Reading the Interface of a Minibinder for an Acyl-CoA Thioesterase

The target is an acyl-CoA thioesterase from an unclassified Acidobacteriota bacterium, possibly a single domain of it: MNPVTGEKPMKLPEKTVDVPISIRFRDLDALGHVNNATYFTYLEQARIGFRDHVVPEISGKSEFYSVVAENHLAYKKPIVFEDRIVVRCFLSHVREKSYRFNCIILNPETGEEKARGYSVMVGFNYKTGKVAPLNPAFMEPTRPYTVADE

The starting design is a 68-residue minibinder: GPPTEPFNEEKLTDDEMIAYLSPEIREYARYFKKWARRKFGKEGDNKELSDAEFAEALRDHEEYLRRQ

Predicted complex (target, then binder):
Amino acid sequence: MNPVTGEKPMKLPEKTVDVPISIRFRDLDALGHVNNATYFTYLEQARIGFRDHVVPEISGKSEFYSVVAENHLAYKKPIVFEDRIVVRCFLSHVREKSYRFNCIILNPETGEEKARGYSVMVGFNYKTGKVAPLNPAFMEPTRPYTVADE
Amino acid sequence: GPPTEPFNEEKLTDDEMIAYLSPEIREYARYFKKWARRKFGKEGDNKELSDAEFAEALRDHEEYLRRQ
Repeated sequence: MNPVTGEKPMKLPEKTVDVPISIRFRDLDALGHVNNATYFTYLEQARIGFRDHVVPEISGKSEFYSVVAENHLAYKKPIVFEDRIVVRCFLSHVREKSYRFNCIILNPETGEEKARGYSVMVGFNYKTGKVAPLNPAFMEPTRPYTVADE
Repeated sequence: GPPTEPFNEEKLTDDEMIAYLSPEIREYARYFKKWARRKFGKEGDNKELSDAEFAEALRDHEEYLRRQ
């Protein structure tokens, strides 16, 4: 626990993926900062980039087996057009039907953290319209990118 | 109303988990299910599509949208 901020240190798994983000001029608000809602678009890009990096053979196929239930994001510093950022990605809290997709938005050259948080992903069968167990074709190859529970 | 507690699979049934999902996802699932059943001549049929049929339907639906 960091006594100044109240934040707990984030556990990291054996491996992570850095997904580069291209900041677009249309992402900015009138103050020249990336709009806070747009950060969730960056998280979506990160989930796609993570999948394409870790399990490229299932690109375009596996997303129908999980959907976002919740997004949690702590905003640390504003992002401006001139920033270079990645989303550092890893998984945690893996259960039968859900997991957390963790993200840290940071400048990879300086280490400056812009935001951090996670998305709660839920297995979902589009064919039945019901919650479903997570797809092993995604979960097994992602195990090295997953924080051990406890 | 939307759920007031954080998501926790260990405390939720499948039906309760559905309440955490965006309504747009459920609407898309219903739309796609109807589209896929029409593709295989199973409209109004209670039989489930096979995994192979579903995968084919997904590929074809994406191609259909590209043509629009």

The site is a greasy patch of target strands, including V67, A69, V120, V122, F124 and V131. Around it lie E70, a charged loop from R95 to K97, and a turn from Y126 to K130. Every residue named here with a number of 62 or above is the target's, and the rest are the binder's. All structures and binding effects below are computed, not measured in a laboratory. Each mutant is built on the running best, initially the starting design.

Problem: Predict the outcome of P6T on complex formation.

Solution: Complex formation is predicted to be disfavoured. P6, in the binder's opening loop, only grazes target E70, yet the threonine mutant cannot be placed with confidence. Proline's ring may stiffen the loop that presents its neighbour F7 to the target.

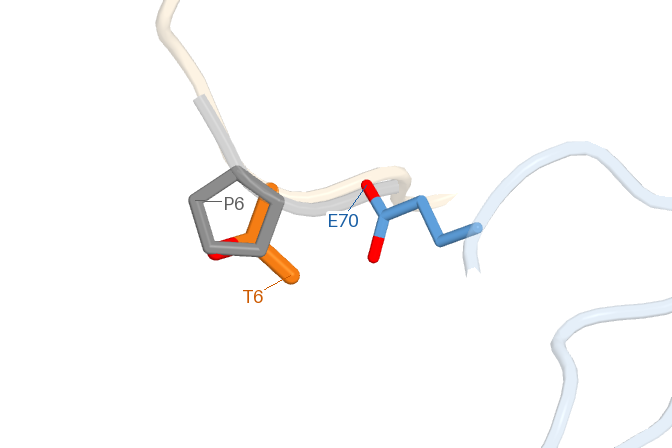
P6T near target E70, with the old side chain in gray, the new one in orange and target residues in blue. Throughout, dashed lines are the polar contacts of just the one model drawn; the description keeps to bonds found in a majority of the models.

Problem: In which direction does I18F shift affinity?

Solution: Upward; predicted affinity rises sharply, and this becomes the running best. In helix 1, I18 touches target F124 and V131, while F18 rests on F124 alone. Binder Y28 now also reaches F124 and hydrogen-bonds to the backbone of Y126, and D45 gains a backbone hydrogen bond to K130. The larger ring plausibly seats an aromatic cluster around F124.

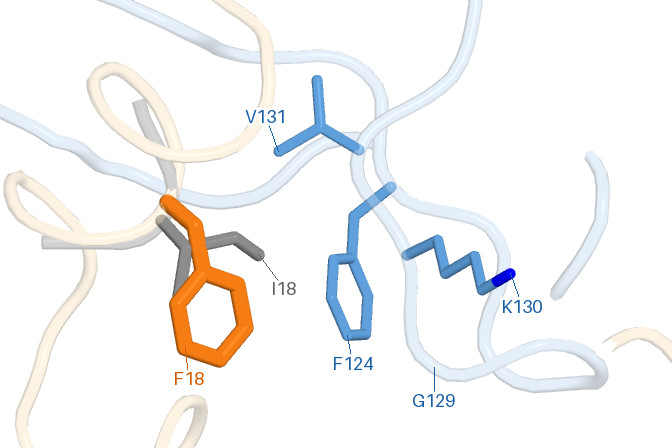
I18F with target F124, G129, K130 and V131.

Problem: Is E9H/I25W/D51Y a better binder than the running best?

Solution: No, it is predicted to be much poorer, with no reliable pose. The swaps replace a loop glutamate that hydrogen-bonds to target K97 and S98, a helix 2 isoleucine lying on V67, F124 and Y126, and a helix 4 aspartate paired with K127. Any of them could be responsible.

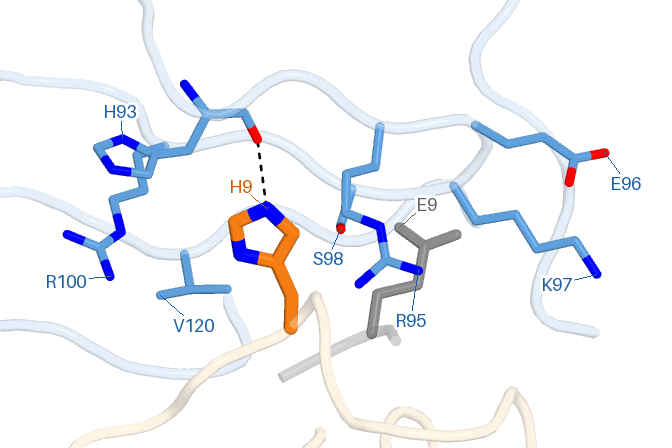
E9H with target R95, E96, K97, S98 and R100.

Problem: If L21F were the only difference from the running best, would binding remain the same?

Solution: No, it is expected to decrease greatly. Like the leucine, this loop phenylalanine touches target V67, V122 and F124, but the pose shifts. I25 loses F124 and Y126, and Y28 loses F124. In this setting the extra bulk seems to pry helix 2 out of place.

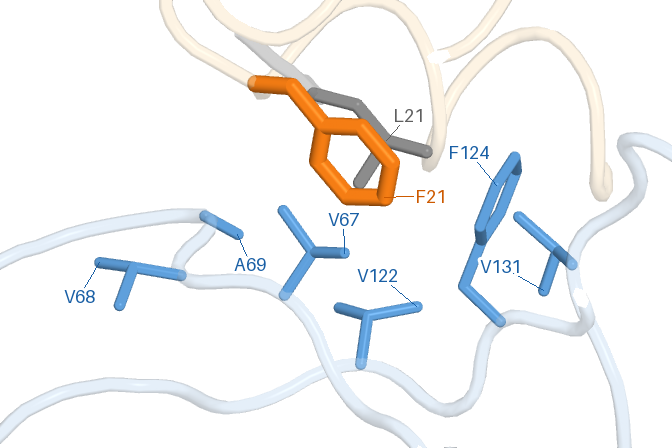
L21F with target V67, A69, V122, F124 and V131.

Problem: Predict the outcome of P6E on complex formation.

Solution: It is predicted to be disfavoured. Where proline just brushes target E70, glutamate forms a salt bridge with R100, but D45 loses its hydrogen bond to K130. A second setback here suggests that proline's rigidity is worth more than an added ion pair.

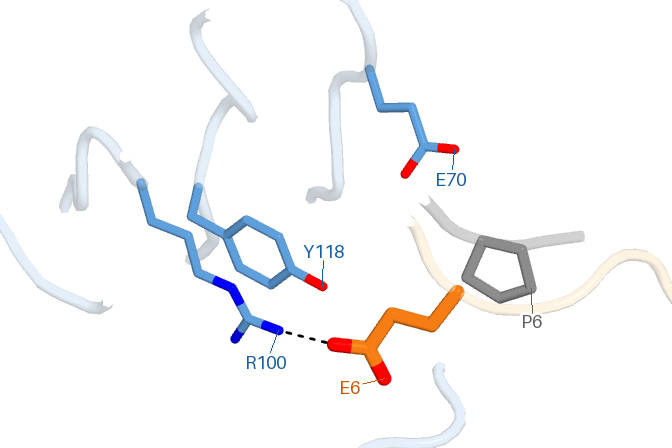
P6E with target E70, R100 and Y118.

Problem: Which way does I25M move affinity?

Solution: Downward; it likely drops steeply. I25 sits against target V67, F124 and Y126, whereas the methionine version finds no convincing pose. Both are hydrophobic, so the compact, branched shape of isoleucine probably matters.

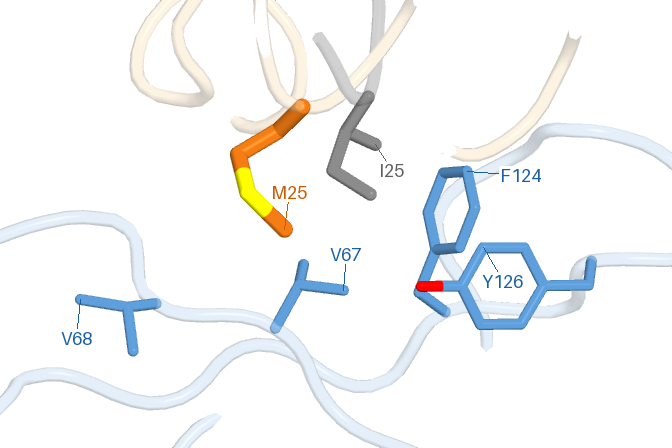
I25M with target V67, V68, F124 and Y126.

Problem: Does F18L/D45E/N46D bind better than the running best?

Solution: No, it is modelled as far weaker. L18 touches target F124 and V131, as isoleucine did, and Y28 loses its hold on F124 and the Y126 backbone. In helix 3, both 45 and 46 give up hydrogen bonds to K130. This looks like I18F undone, though the three swaps cannot be separated.

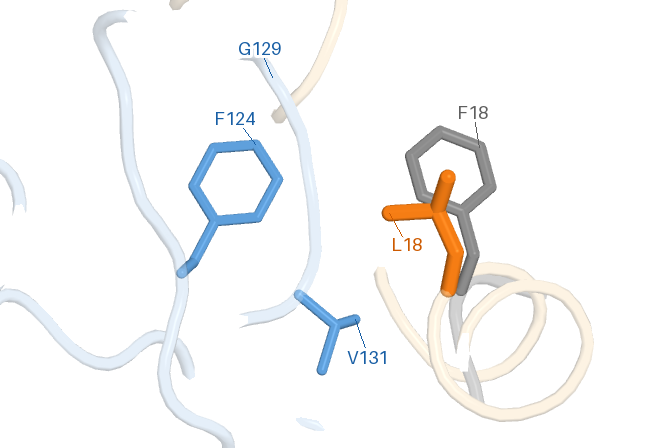
F18L with target F124, G129 and V131.

Problem: With F32H as the only difference, would binding stay the same?

Solution: No, it is predicted to increase, and the swap is carried forward. F32 in helix 2 hardly reaches target Y126. Histidine settles against K127, T128 and G129 and hydrogen-bonds to the T128 backbone. A polar ring probably suits this turn because it can engage backbone groups that phenylalanine cannot.

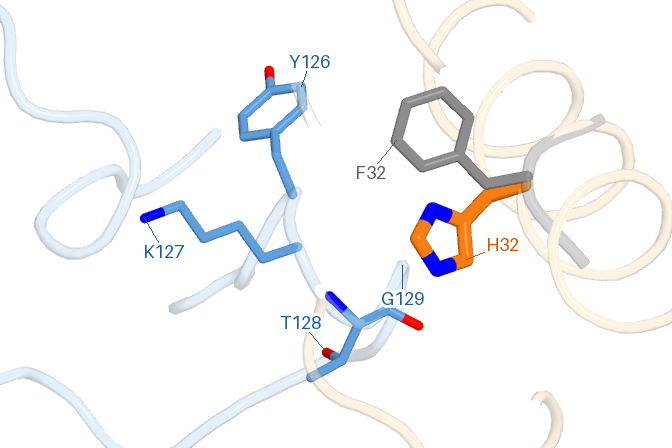
F32H with target Y126, K127, T128 and G129.

Problem: Predict the outcome of L21F/E48S/A57F on complex formation.

Solution: It is predicted to be favoured, and all three swaps join the running best. F21 keeps target V67 and V122, trading F124 for A69 and V131. Loop residue 48 loses a hydrogen bond to N125 and now only skims K127 and T128, while 57 has no lasting contact before or after. L21F alone fared badly earlier, so its effect may depend on H32 or its companion swaps. None can claim the gain alone.

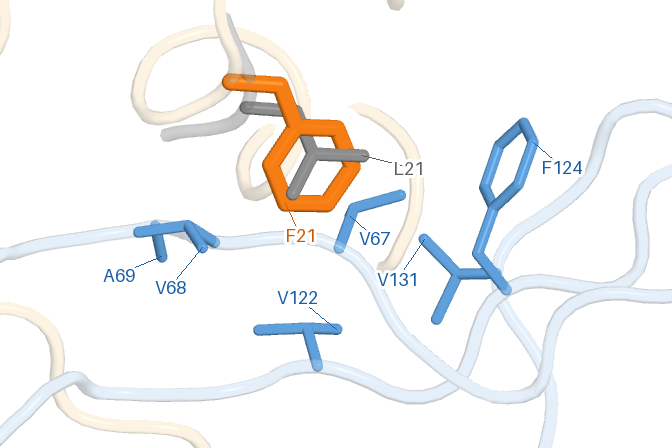
L21F with target V67, A69, V122, F124 and V131.

Problem: In which direction does K47L shift affinity?

Solution: Downward; affinity likely drops. Either side chain makes only glancing contact with target K127 and T128, but N46 loses its hydrogen bond to K130 and L49 stops resting against K127. The swap may unsettle this binder loop.

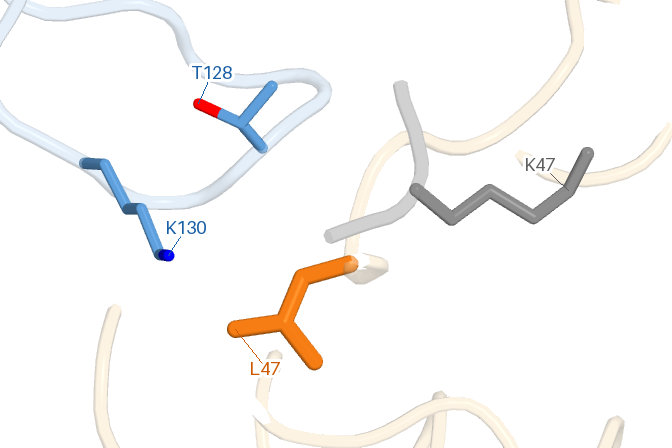
K47L with target T128 and K130.

Problem: Is D14A/F21Y/I25V a better binder than the running best?

Solution: No, it is predicted to be poorer. Y21 gains a hydrogen bond to the backbone of target G123 but leaves A69. A14, in helix 1, forfeits the salt bridge to K97, and the shorter V25 no longer reaches Y126. F7 also loses packing on A69 and E70. The new bond apparently cannot cover these combined losses.

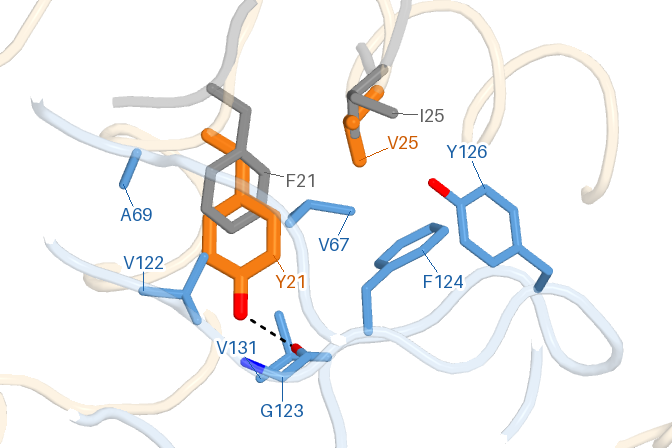
F21Y/I25V with target V67, A69, V122, G123, F124 and Y126.

Problem: If F7Y/E9W/F54H were the only difference, would binding remain the same?

Solution: No, a large decrease is expected. F7 lies across target A69, E70, S98, V120 and V122, but Y7 scarcely touches E70. W9 takes over much of that surface, abandoning glutamate's hydrogen bonds to K97 and S98. H54 keeps its contacts with Y126 and K127, so the rearranged opening loop is the likelier cause.

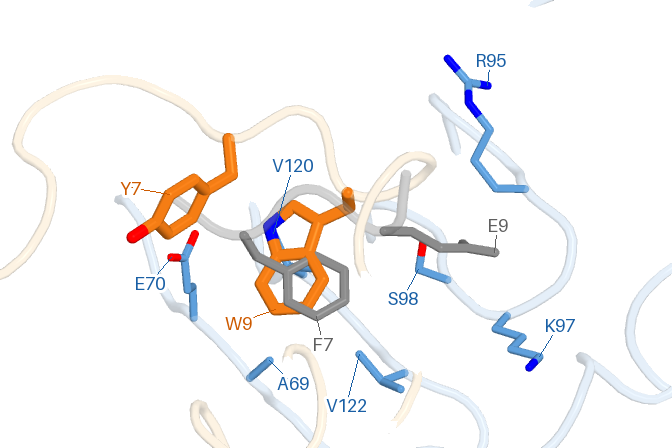
F7Y/E9W with target A69, E70, K97, S98, V120 and V122.

Problem: Predict the outcome of D14S/Y28M/F54M on complex formation.

Solution: It is predicted to be strongly disfavoured. S14 holds target K97 by a hydrogen bond in place of a salt bridge. M28 still touches F124 and Y126 but has no hydroxyl for the Y126 backbone, and M54 keeps phenylalanine's partners. The weakened polar links may be the cost, though no swap is isolated.

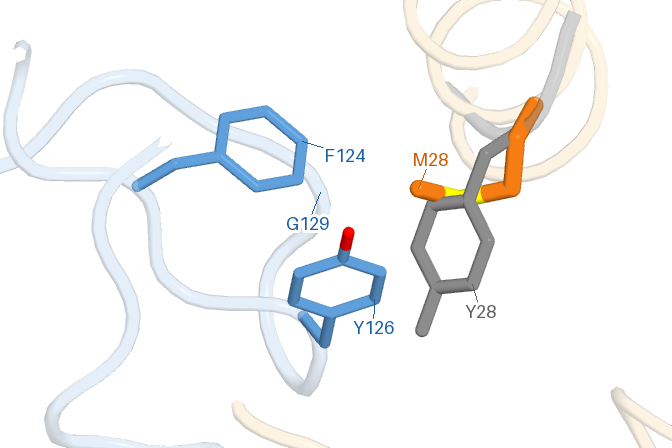
Y28M with target F124, Y126 and G129.

Problem: Which way does F54Y move affinity?

Solution: Neither way; it is likely about unchanged, and F54 stays. This helix 4 ring lies on target Y126 and K127. Tyrosine keeps both and adds S62, a contact that seems to count for little.

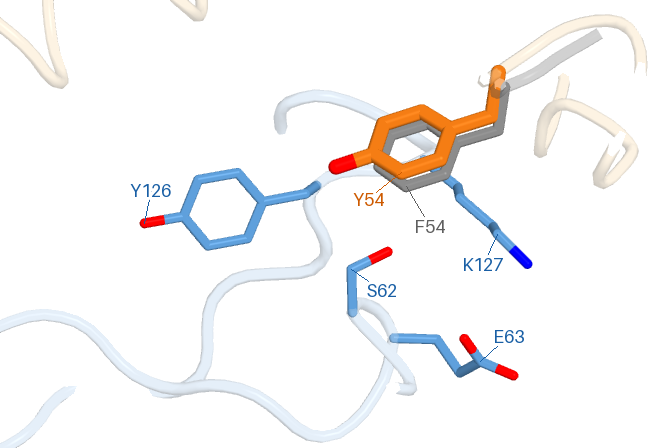
F54Y with target S62, E63, Y126 and K127.

Problem: Does N46H bind better than the running best?

Solution: No, they are predicted to be on par, and N46 stays. Asparagine hydrogen-bonds to target K130, which histidine only grazes, so that bond appears dispensable.

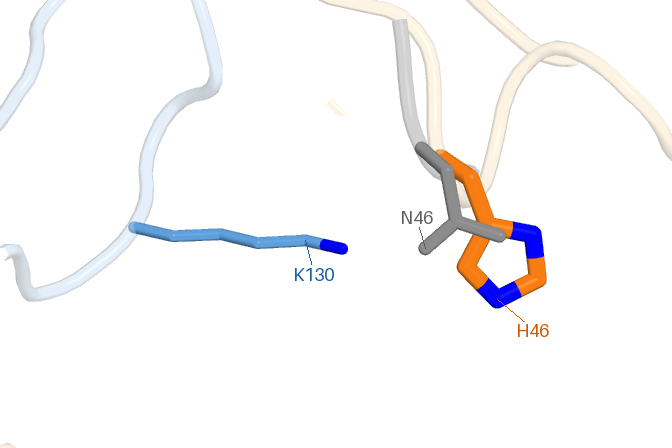
N46H with target K130.

Problem: With F54N as the only difference, would binding stay the same?

Solution: Yes, roughly, by prediction, so the running best stands. Asparagine keeps target K127 and lets go of Y126. An aromatic ring does not seem necessary here.

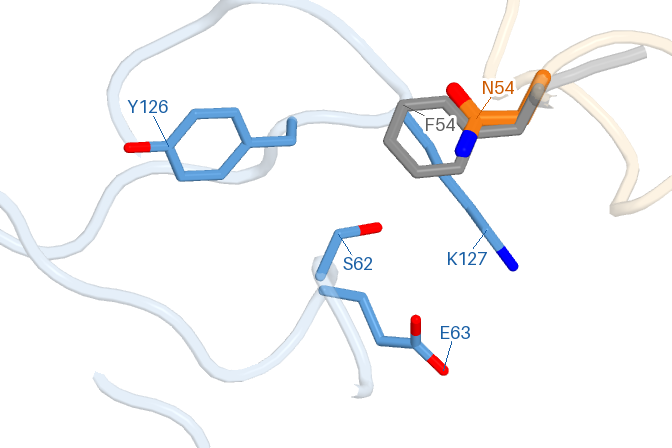
F54N with target S62, E63, Y126 and K127.

Problem: Predict the outcome of S48T on complex formation.

Solution: It is predicted to be essentially unaffected, and S48 stays. Serine skims target K127 and T128. Threonine's extra methyl firms up the T128 contact, to no evident benefit.

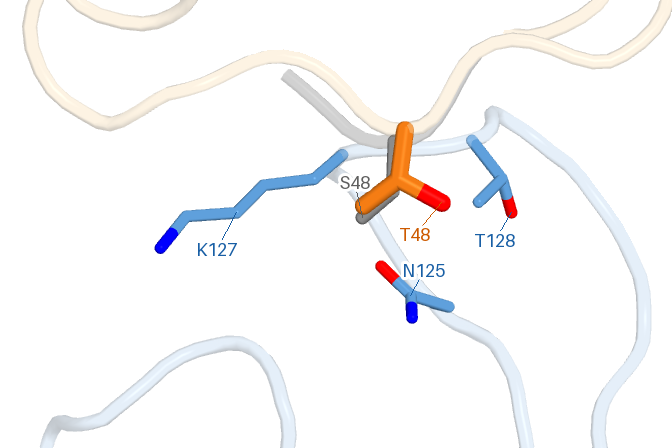
S48T with target N125, K127 and T128.

Problem: In which direction does F54K shift affinity?

Solution: Downward; it likely falls a long way. Phenylalanine rests on target Y126 and K127, while the lysine mutant has no dependable pose. Since tyrosine and asparagine are tolerated, a positive charge beside K127 is the probable trouble.

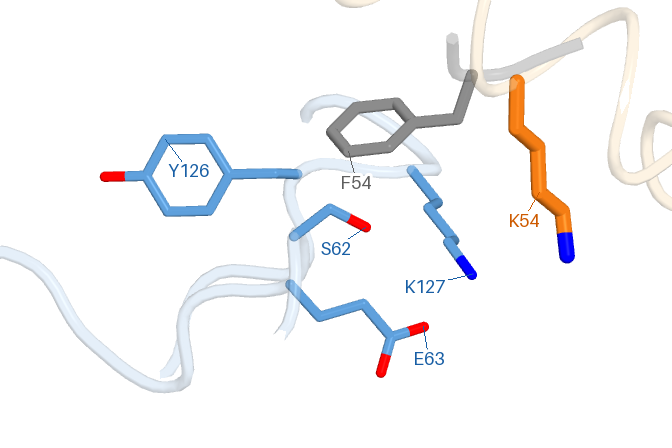
F54K laid onto the running best's pose, with target S62, E63, Y126 and K127.

The overall best carries I18F/L21F/F32H/E48S/A57F. It is predicted to bind far better than the start, with a confidently modelled interface: GPPTEPFNEEKLTDDEMFAYFSPEIREYARYHKKWARRKFGKEGDNKSLSDAEFAEFLRDHEEYLRRQ

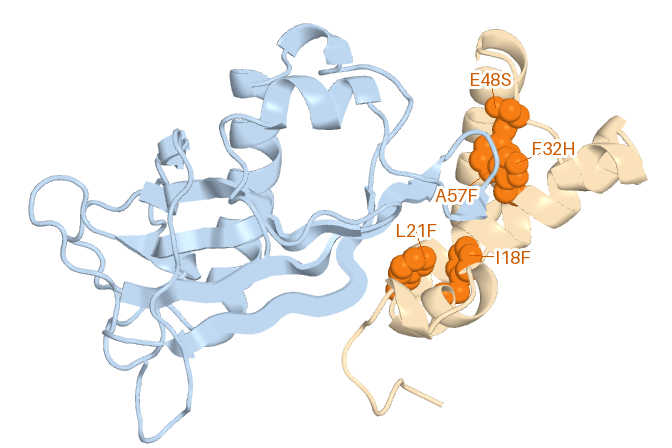
The final complex, with the target in pale blue, the binder in pale orange and the side chains that differ from the start as orange spheres.

The predictions favor a closely fitted hydrophobic centre. Binder F7 covers target A69, V120 and V122, F18 and Y28 gather around F124, and branched I25 spans V67, F124 and Y126. Phenylalanine at 21 fits the valine-rich patch, but helps or is tolerated only alongside other swaps.

At the edges they favor polar side chains that reach the target backbone, as H32 does at T128 and Y28 at Y126. The best design also keeps E9 bonded to K97 and S98, and D14 and D51 paired with K97 and K127, though these are never tested singly. Positions 46, 48 and 54 allow some variation. The predictions argue against replacing P6, and against methionine at 25, leucine at 47 or a positive charge at 54.